# Reshaping an antibody against a Paracoccus type III secretion protein

The target was a type III secretion protein from Paracoccus.

Target sequence: MMTSAVPADQTDDLHLLMATAILCGQRGVEAHLLPVFDSWALAYPRDALAGIGRGLYLLGQGDAESAFQTIRHAAENSLTRADQARDVLESLAADLPQYAG

Starting antibody Fv, with heavy (HC) and light (LC) chains each numbered sequentially: VH: DVQLQESGPSLVKPSQTLSLTCSVTGDSITLGVSSWIRKFPGNRLEYMGYVLFIGLTGYNPSLKSRISITRDTSKNQYYLDLNSVTTEDTATYYCANGVNDYWGQGTLVTVSA VL: DIVLTQSPATLSVTPGNSVSLSCRASQSILLFLHWYQQKSHESPRLLIKAASERVSGIPSRFSGSGSGTDFTLSINSVETEDFGMYFCQQIFKSQITFGGGTKLEIK

This is the structural model for those sequences.
Amino acid sequence: MMTSAVPADQTDDLHLLMATAILCGQRGVEAHLLPVFDSWALAYPRDALAGIGRGLYLLGQGDAESAFQTIRHAAENSLTRADQARDVLESLAADLPQYAG
Amino acid sequence: DVQLQESGPSLVKPSQTLSLTCSVTGDSITLGVSSWIRKFPGNRLEYMGYVLFIGLTGYNPSLKSRISITRDTSKNQYYLDLNSVTTEDTATYYCANGVNDYWGQGTLVTVSA
Amino acid sequence: DIVLTQSPATLSVTPGNSVSLSCRASQSILLFLHWYQQKSHESPRLLIKAASERVSGIPSRFSGSGSGTDFTLSINSVETEDFGMYFCQQIFKSQITFGGGTKLEIK
């Protein structure tokens, strides 16, 4: 069983980024989030946080198809936080079953 | 282990398109960040662009009208196309893959008539 | 555009002494700064990512600190293999940029 490499303890930064992504996606705040998600993905491409955040941002913009694709990719391909991506995907699939498959 | 190798021409004429290939072994390019960077004479580094995990690209604005980065996941390769080159594009070109800090050895491309 | 200003341009040091290299960003880049080393005739090597996270295999004498606009790479007890160029790189915006570099040289 392969354990994922977790970045140095940045738990507070991670929670801030997660909270920011959710809030801004829900409120439709553009542009300010994409550089943060892209920066995280560039630094931590095998960590699901950026995929979750970008997916939630896309959902808040009304692009559910891209949102599900992005979060599903993160759930399937990340070494860290893949379980969180799966949990988010399952929650969204319960609310939007037409995009679950 | 992950290895990267640049390939392509070492000499290109002005106004032509510079095309380079990065061949990656030991890891999938769909699981990381695939980048192109160049180093000019005088030791200045310039980040050219990337292809991210779902095919999302980002380009240096100074190159945006002339650059294209694409990939072929079945060959585990990604590509740089830089159009309309001039002698100012003479540089050592590096491919780099992801957070794993793997870089190719670099390939010198000279643009001259 | 986010400009990264590295100082000093050249830093002369006797092996065994400690040094600090500065990278200053023209606007906040949060923690999204990487440090690279490039020795003569070699490809760049990532030392520190996200301001302070040392990459696996990098000796513990290297450390990074800072956030926002002011970042520092520290080398405790410089060794002869440490001489070369050091670059900072910001990845916060889609306009990823490098600093101009600091040359670390003997004596």

Every structure and effect described here came from a computed prediction of the interface, not from measurement.

## 1. HC Y50R and I54F

HC Y50R with I54F was flagged as probably looser in predicted binding than the starting design, the first template. Neither antibody could be placed reliably on the target, so no contacts explained the effect of these CDR-H2 replacements.

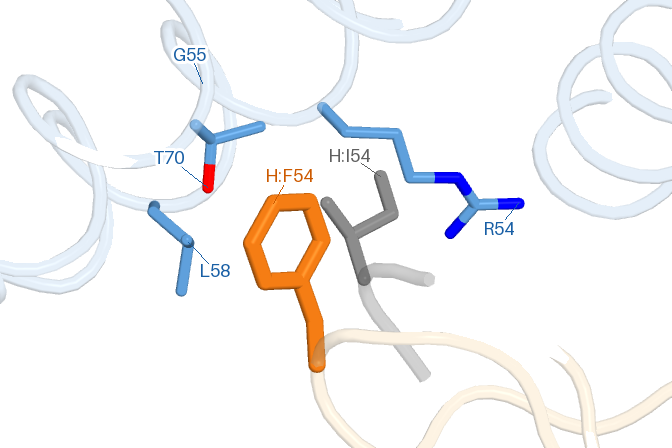
HC I54F near target R54, L58 and T70, with the old binder overlaid on the new pose (old side chain gray, new orange, target residues blue). Here and below, any dashes link polar atoms that lie close in one sampled model; the discussion ignores those that don't recur across predictions.

## 2. HC Y50G

The model said HC Y50G weakened the interface. Glycine removed an aromatic ring and may have made CDR-H2 more flexible, but the binding geometry remained unresolved.

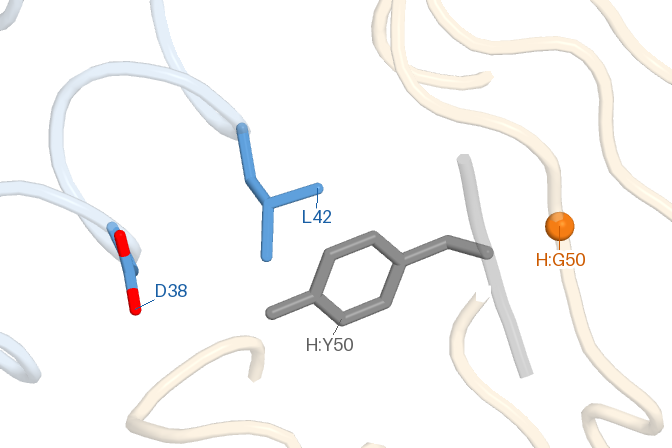
HC Y50G beside target D38 and L42.

## 3. HC L52G, LC I91Y and I96M

The predicted affinity conferred by HC L52G with LC I91Y and I96M trailed the template's. CDR-H2 lost a hydrophobic side chain while CDR-L3 gained bulk, and without a dependable pose the cause stayed open.

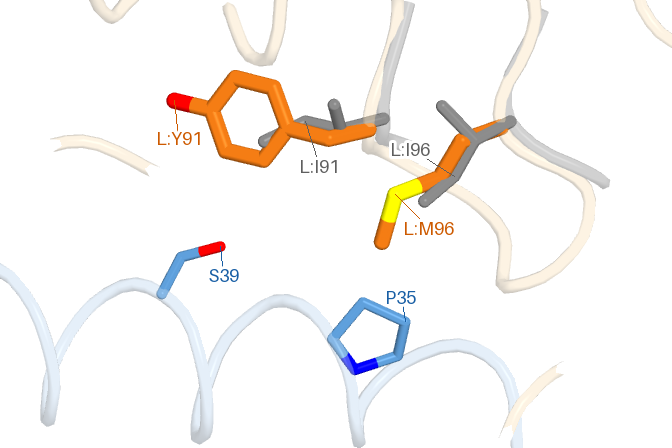
LC I91Y and I96M near target P35 and S39, with the old binder overlaid on the new pose.

## 4. HC F53W and LC A50T

The prediction for HC F53W with LC A50T was an improvement, and this candidate became the template. A credible pose emerged, with HC W53 in CDR-H2 lying against target A41, A50, G51 and H73. LC T50 in CDR-L2 touched target Y44 and hydrogen-bonded to it.

Tryptophan's broader ring plausibly covered the small helical residues better, while threonine supplied a hydroxyl that alanine lacked. Neither replacement was tested alone.

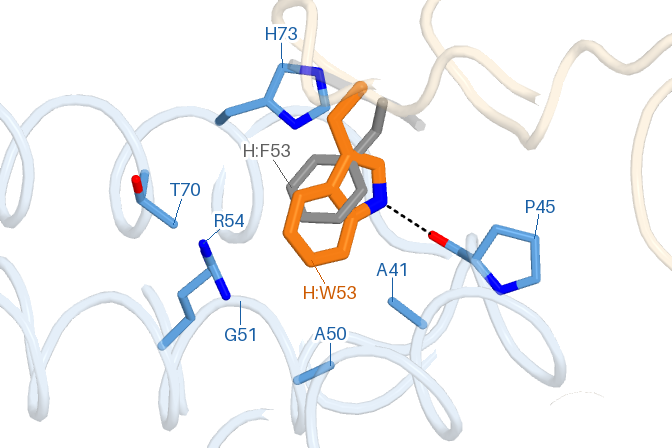
HC F53W among target A41, A50, G51 and H73.

## 5. HC Y50W and LC E53G

With HC Y50W and LC E53G, engagement with the target was expected to be impaired. HC Y50 had rested on target L42, and LC E53 in CDR-L2 had contacted and hydrogen-bonded to target Y44. The pose became uncertain, perhaps through crowding by tryptophan or loss of the glutamate's bond.

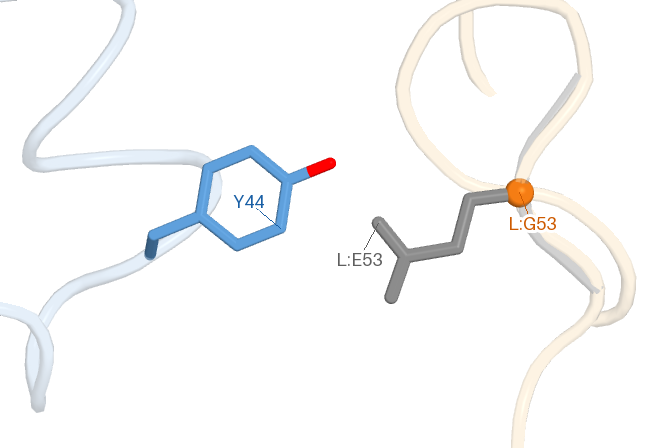
LC E53G beside target Y44, with the variant overlaid on the earlier pose.

## 6. HC Y50H and V99P, LC S52L

The complex bearing HC Y50H, HC V99P and LC S52L was predicted to be tighter, and all three were carried forward. HC H50 kept the contact with target L42, and HC P99 in CDR-H3 kept those with target A43 and P45. LC L52 reached target Q10, whereas serine had no stable partner.

The pose also shifted. LC L31 met target L14, LC K49 hydrogen-bonded to the backbone of target A43, and the LC F92 backbone bonded to target S39. Proline's rigidity or leucine's reach may have helped, but the contributions could not be separated.

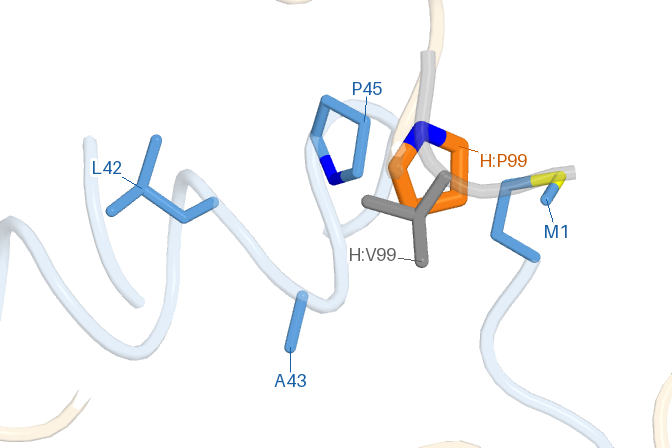
HC V99P near target L42, A43 and P45, with the old binder overlaid on the new pose.

## 7. HC P99W, LC T50L and I91F

HC P99W with LC T50L and I91F was flagged in prediction as probably far looser than the template. HC P99 had fitted against target A43 and P45, and LC T50 had bonded to target Y44. LC I91 had touched target L42 and A43 while its backbone bonded to target S39. No reliable pose survived, suggesting too much bulk around target A43, a need for the threonine hydroxyl, or both.

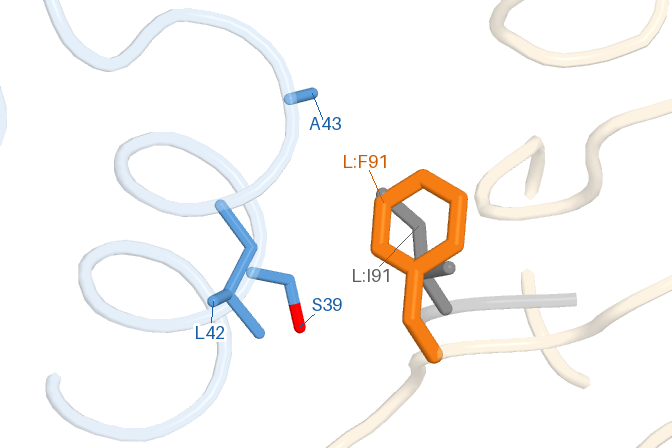
LC I91F beside target S39, L42 and A43.

## 8. LC K49D

The model said LC K49D greatly weakened the interface. This framework lysine had lain against target Y44 and bonded to the backbone of target A43. Aspartate, short and negatively charged, could not donate such a bond, which may explain why the antibody no longer settled convincingly.

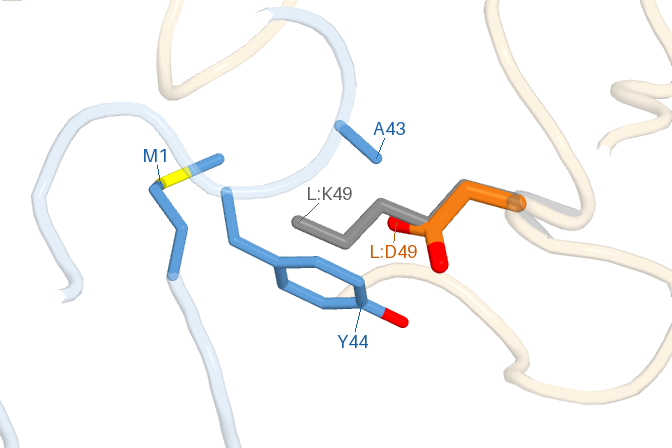
LC K49D near target A43 and Y44, with the variant overlaid on the earlier pose.

## 9. HC L31Y

The computed affinity conferred by HC L31Y roughly equalled the template's, and leucine was retained. Both side chains contacted target R46 and N77 from CDR-H1, suggesting a tolerant position. Elsewhere, HC W53 gained a hydrogen bond to the backbone of target P45 while LC F92 lost its bond to target S39, possibly an even trade.

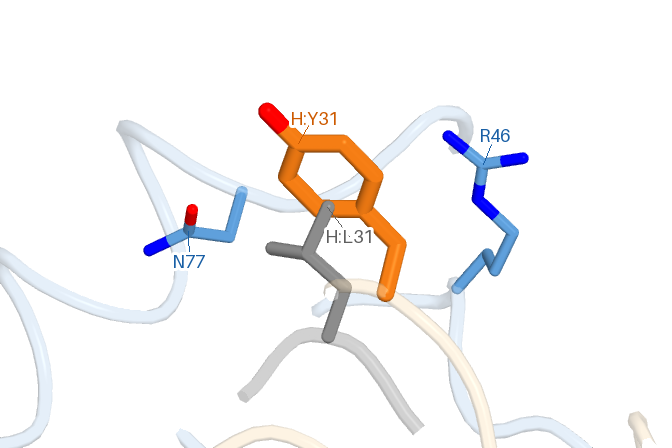
HC L31Y beside target R46 and N77.

## 10. LC F32Y

The prediction for LC F32Y was a large setback. In CDR-L1, phenylalanine had nestled against target L17, S39 and W40, whereas tyrosine gave no trustworthy pose. The only addition was a hydroxyl, which may have found neither room nor a partner in this largely nonpolar patch.

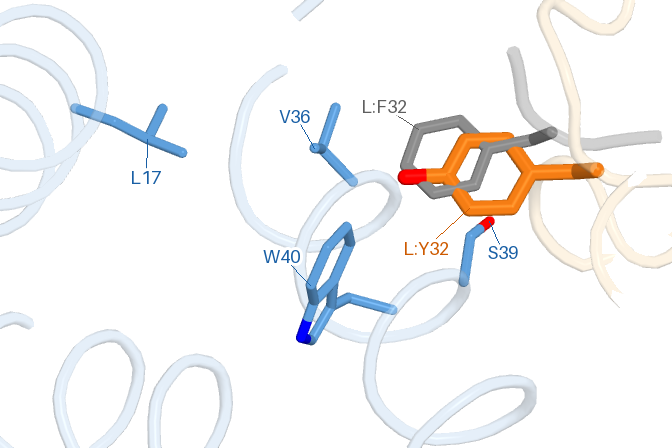
LC F32Y among target L17, V36, S39 and W40.

## 11. LC F32H

With LC F32H, engagement was expected to be severely impaired. Phenylalanine's fit against target L17, S39 and W40 again gave way to an uncertain pose. Since histidine was smaller, excess bulk could not explain both results, and added polarity was the likelier shared cause.

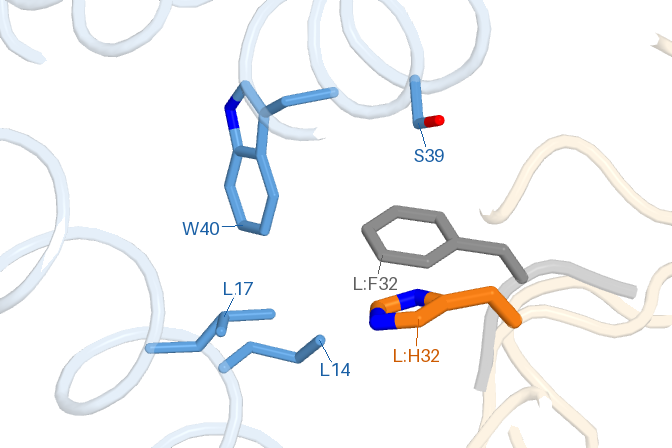
LC F32H near target L14, L17, S39 and W40, with the variant overlaid on the earlier pose.

## 12. HC L31G, LC F32H and K49R

The complex bearing HC L31G, LC F32H and LC K49R was predicted to be far looser than the template's. The old side chains had contacted target R46 and N77, the W40 patch, and A43 and Y44, respectively; the new ones could not be placed reliably. LC F32H had been very costly alone, so little could be inferred about its companions.

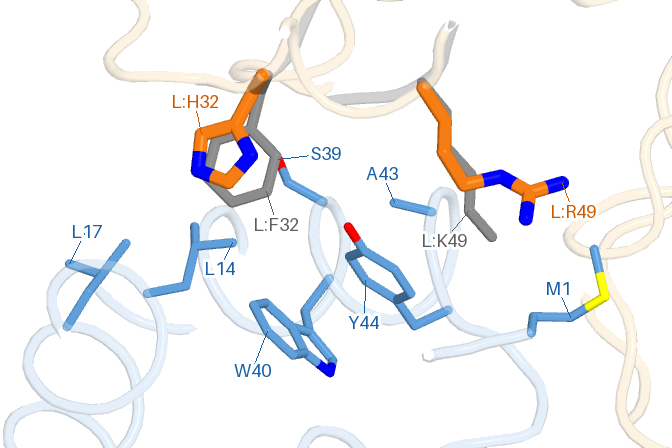
LC F32H and K49R near target L17, W40, A43 and Y44, with the variant overlaid on the earlier pose.

## 13. HC P99R and LC K49S

HC P99R with LC K49S was flagged as probably looser in modelled binding. Arginine kept proline's contact with target P45 but lost target A43. Serine only grazed target A43, lacking lysine's bond to that backbone and its contact with target Y44. Either replacement could have loosened the hold on this stretch.

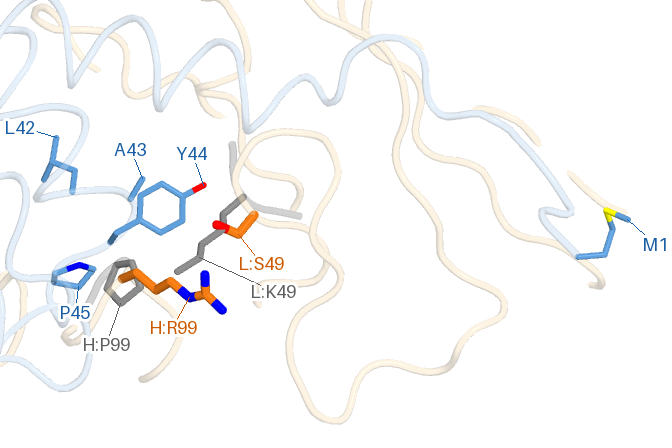
HC P99R and LC K49S around target A43, Y44 and P45.

## 14. LC L31Q, K49Y and F92A

The model said LC L31Q, K49Y and F92A together sharply weakened the interface. LC L31 had covered target L14, LC K49 had engaged target A43 and Y44, and LC F92 had bonded to target S39. The new pose was indeterminate. Alanine could in principle have kept that last, backbone-mediated bond, making the other replacements likelier, though unproven, causes.

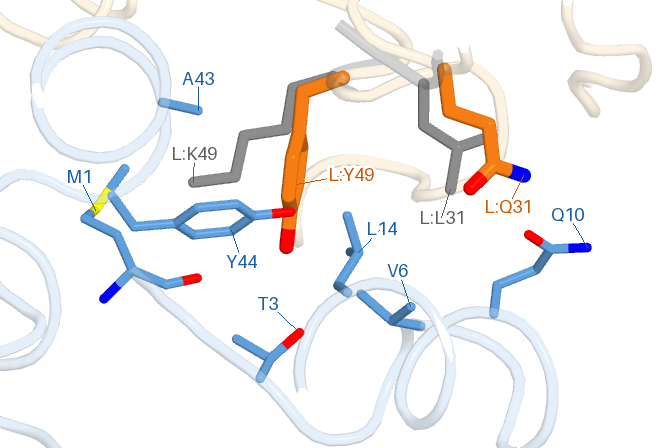
LC K49Y and L31Q near target L14, A43 and Y44, with the variant overlaid on the earlier pose.

## 15. LC I91Q

The predicted affinity conferred by LC I91Q trailed the template's. Glutamine kept the backbone bond to target S39 and added a bond to that residue's backbone, but lost isoleucine's packing against target L42 and A43. LC K93 reached target P35, while LC F92 lost its bond to target S39. The new contacts apparently did not repay these losses.

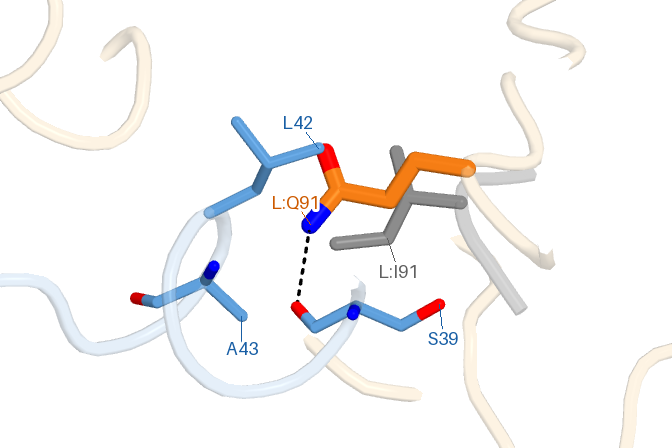
LC I91Q beside target S39, L42 and A43.

## 16. HC I54L

The prediction for HC I54L was an improvement, making this candidate the template. Isoleucine had only brushed target R54, whereas leucine lay against Q69, T70 and H73 on a target helix. Neighbouring HC W53 gained contact with target T70 and a hydrogen bond to the backbone of target P45. With size unchanged, moving the branch farther from the backbone probably improved the fit.

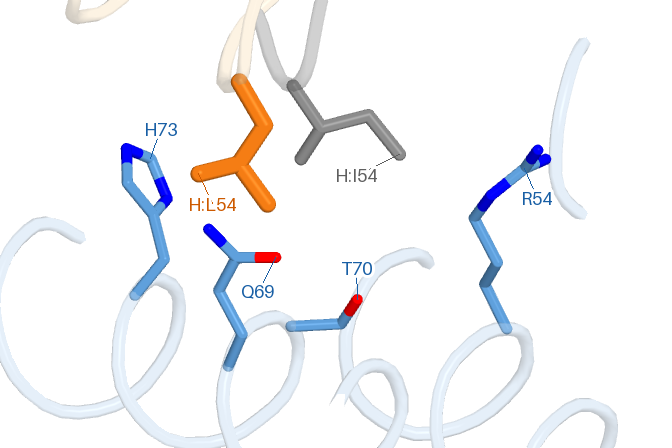
HC I54L among target R54, Q69, T70 and H73.

## 17. HC W53S, LC H34Y and L52I

With HC W53S, LC H34Y and LC L52I, engagement was expected to be greatly impaired. Serine hydrogen-bonded to target H73 but gave up tryptophan's broad packing and its bond to target P45. HC L54 lost target Q69, and HC L52 moved from target A41 to L42.

LC Y34 pressed against target A43, which histidine had only skimmed. LC I52 kept target Q10, and LC F92 gained target P35. Losing tryptophan was thus the likeliest cause, although it was not isolated.

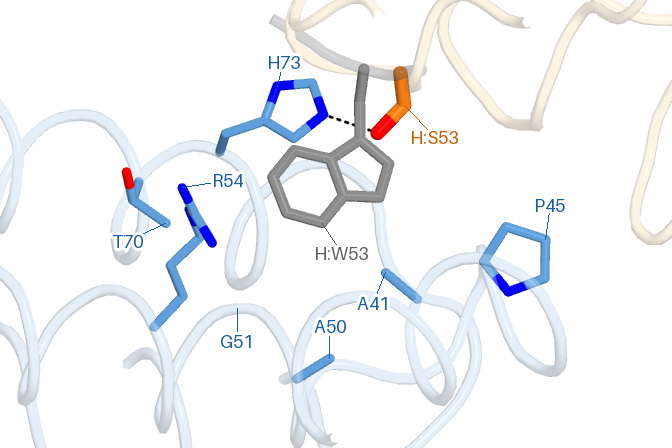
HC W53S among target A41, P45, G51, R54, T70 and H73.

## The final design and what the target favored

Candidate 16 was the best overall: VH: DVQLQESGPSLVKPSQTLSLTCSVTGDSITLGVSSWIRKFPGNRLEYMGHVLWLGLTGYNPSLKSRISITRDTSKNQYYLDLNSVTTEDTATYYCANGPNDYWGQGTLVTVSA VL: DIVLTQSPATLSVTPGNSVSLSCRASQSILLFLHWYQQKSHESPRLLIKTALERVSGIPSRFSGSGSGTDFTLSINSVETEDFGMYFCQQIFKSQITFGGGTKLEIK

It carried HC Y50H, F53W, I54L and V99P with LC A50T and S52L. Its predicted binding was far better than the starting design's, with moderate confidence in the modelled interface.

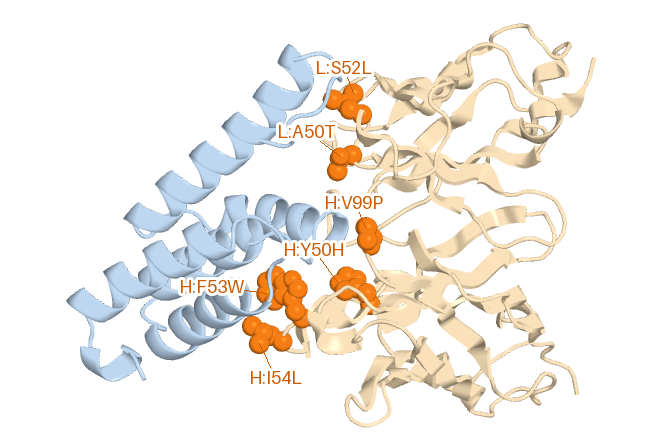
The final complex, with the target pale blue, the binder pale orange and side chains changed from the start as orange spheres.

On the heavy chain, the predictions favored a broad aromatic at HC W53, spanning target A41, P45, G51, R54, T70 and H73, with leucine beside it at HC 54. Compact HC H50 and P99 covered target L42, A43 and P45, while HC 31 accepted leucine or tyrosine.

On the light chain, they favored a nonpolar ring at LC F32 against target W40 and an aliphatic side chain at LC I91 against target L42 and A43. The backbones of LC I91 and F92 bonded to target S39. Target Y44 was held by packing from long LC K49 and by hydrogen bonds from LC T50 and E53.

The predictions argued against polar rings at LC 32, aspartate at LC 49, glycine at HC 50 and trading packing for hydrogen bonds at LC 91. Less certainly, because those replacements came in groups, they also disfavored shrinking HC W53 or putting bulky side chains at HC 50, HC 99 and LC 91.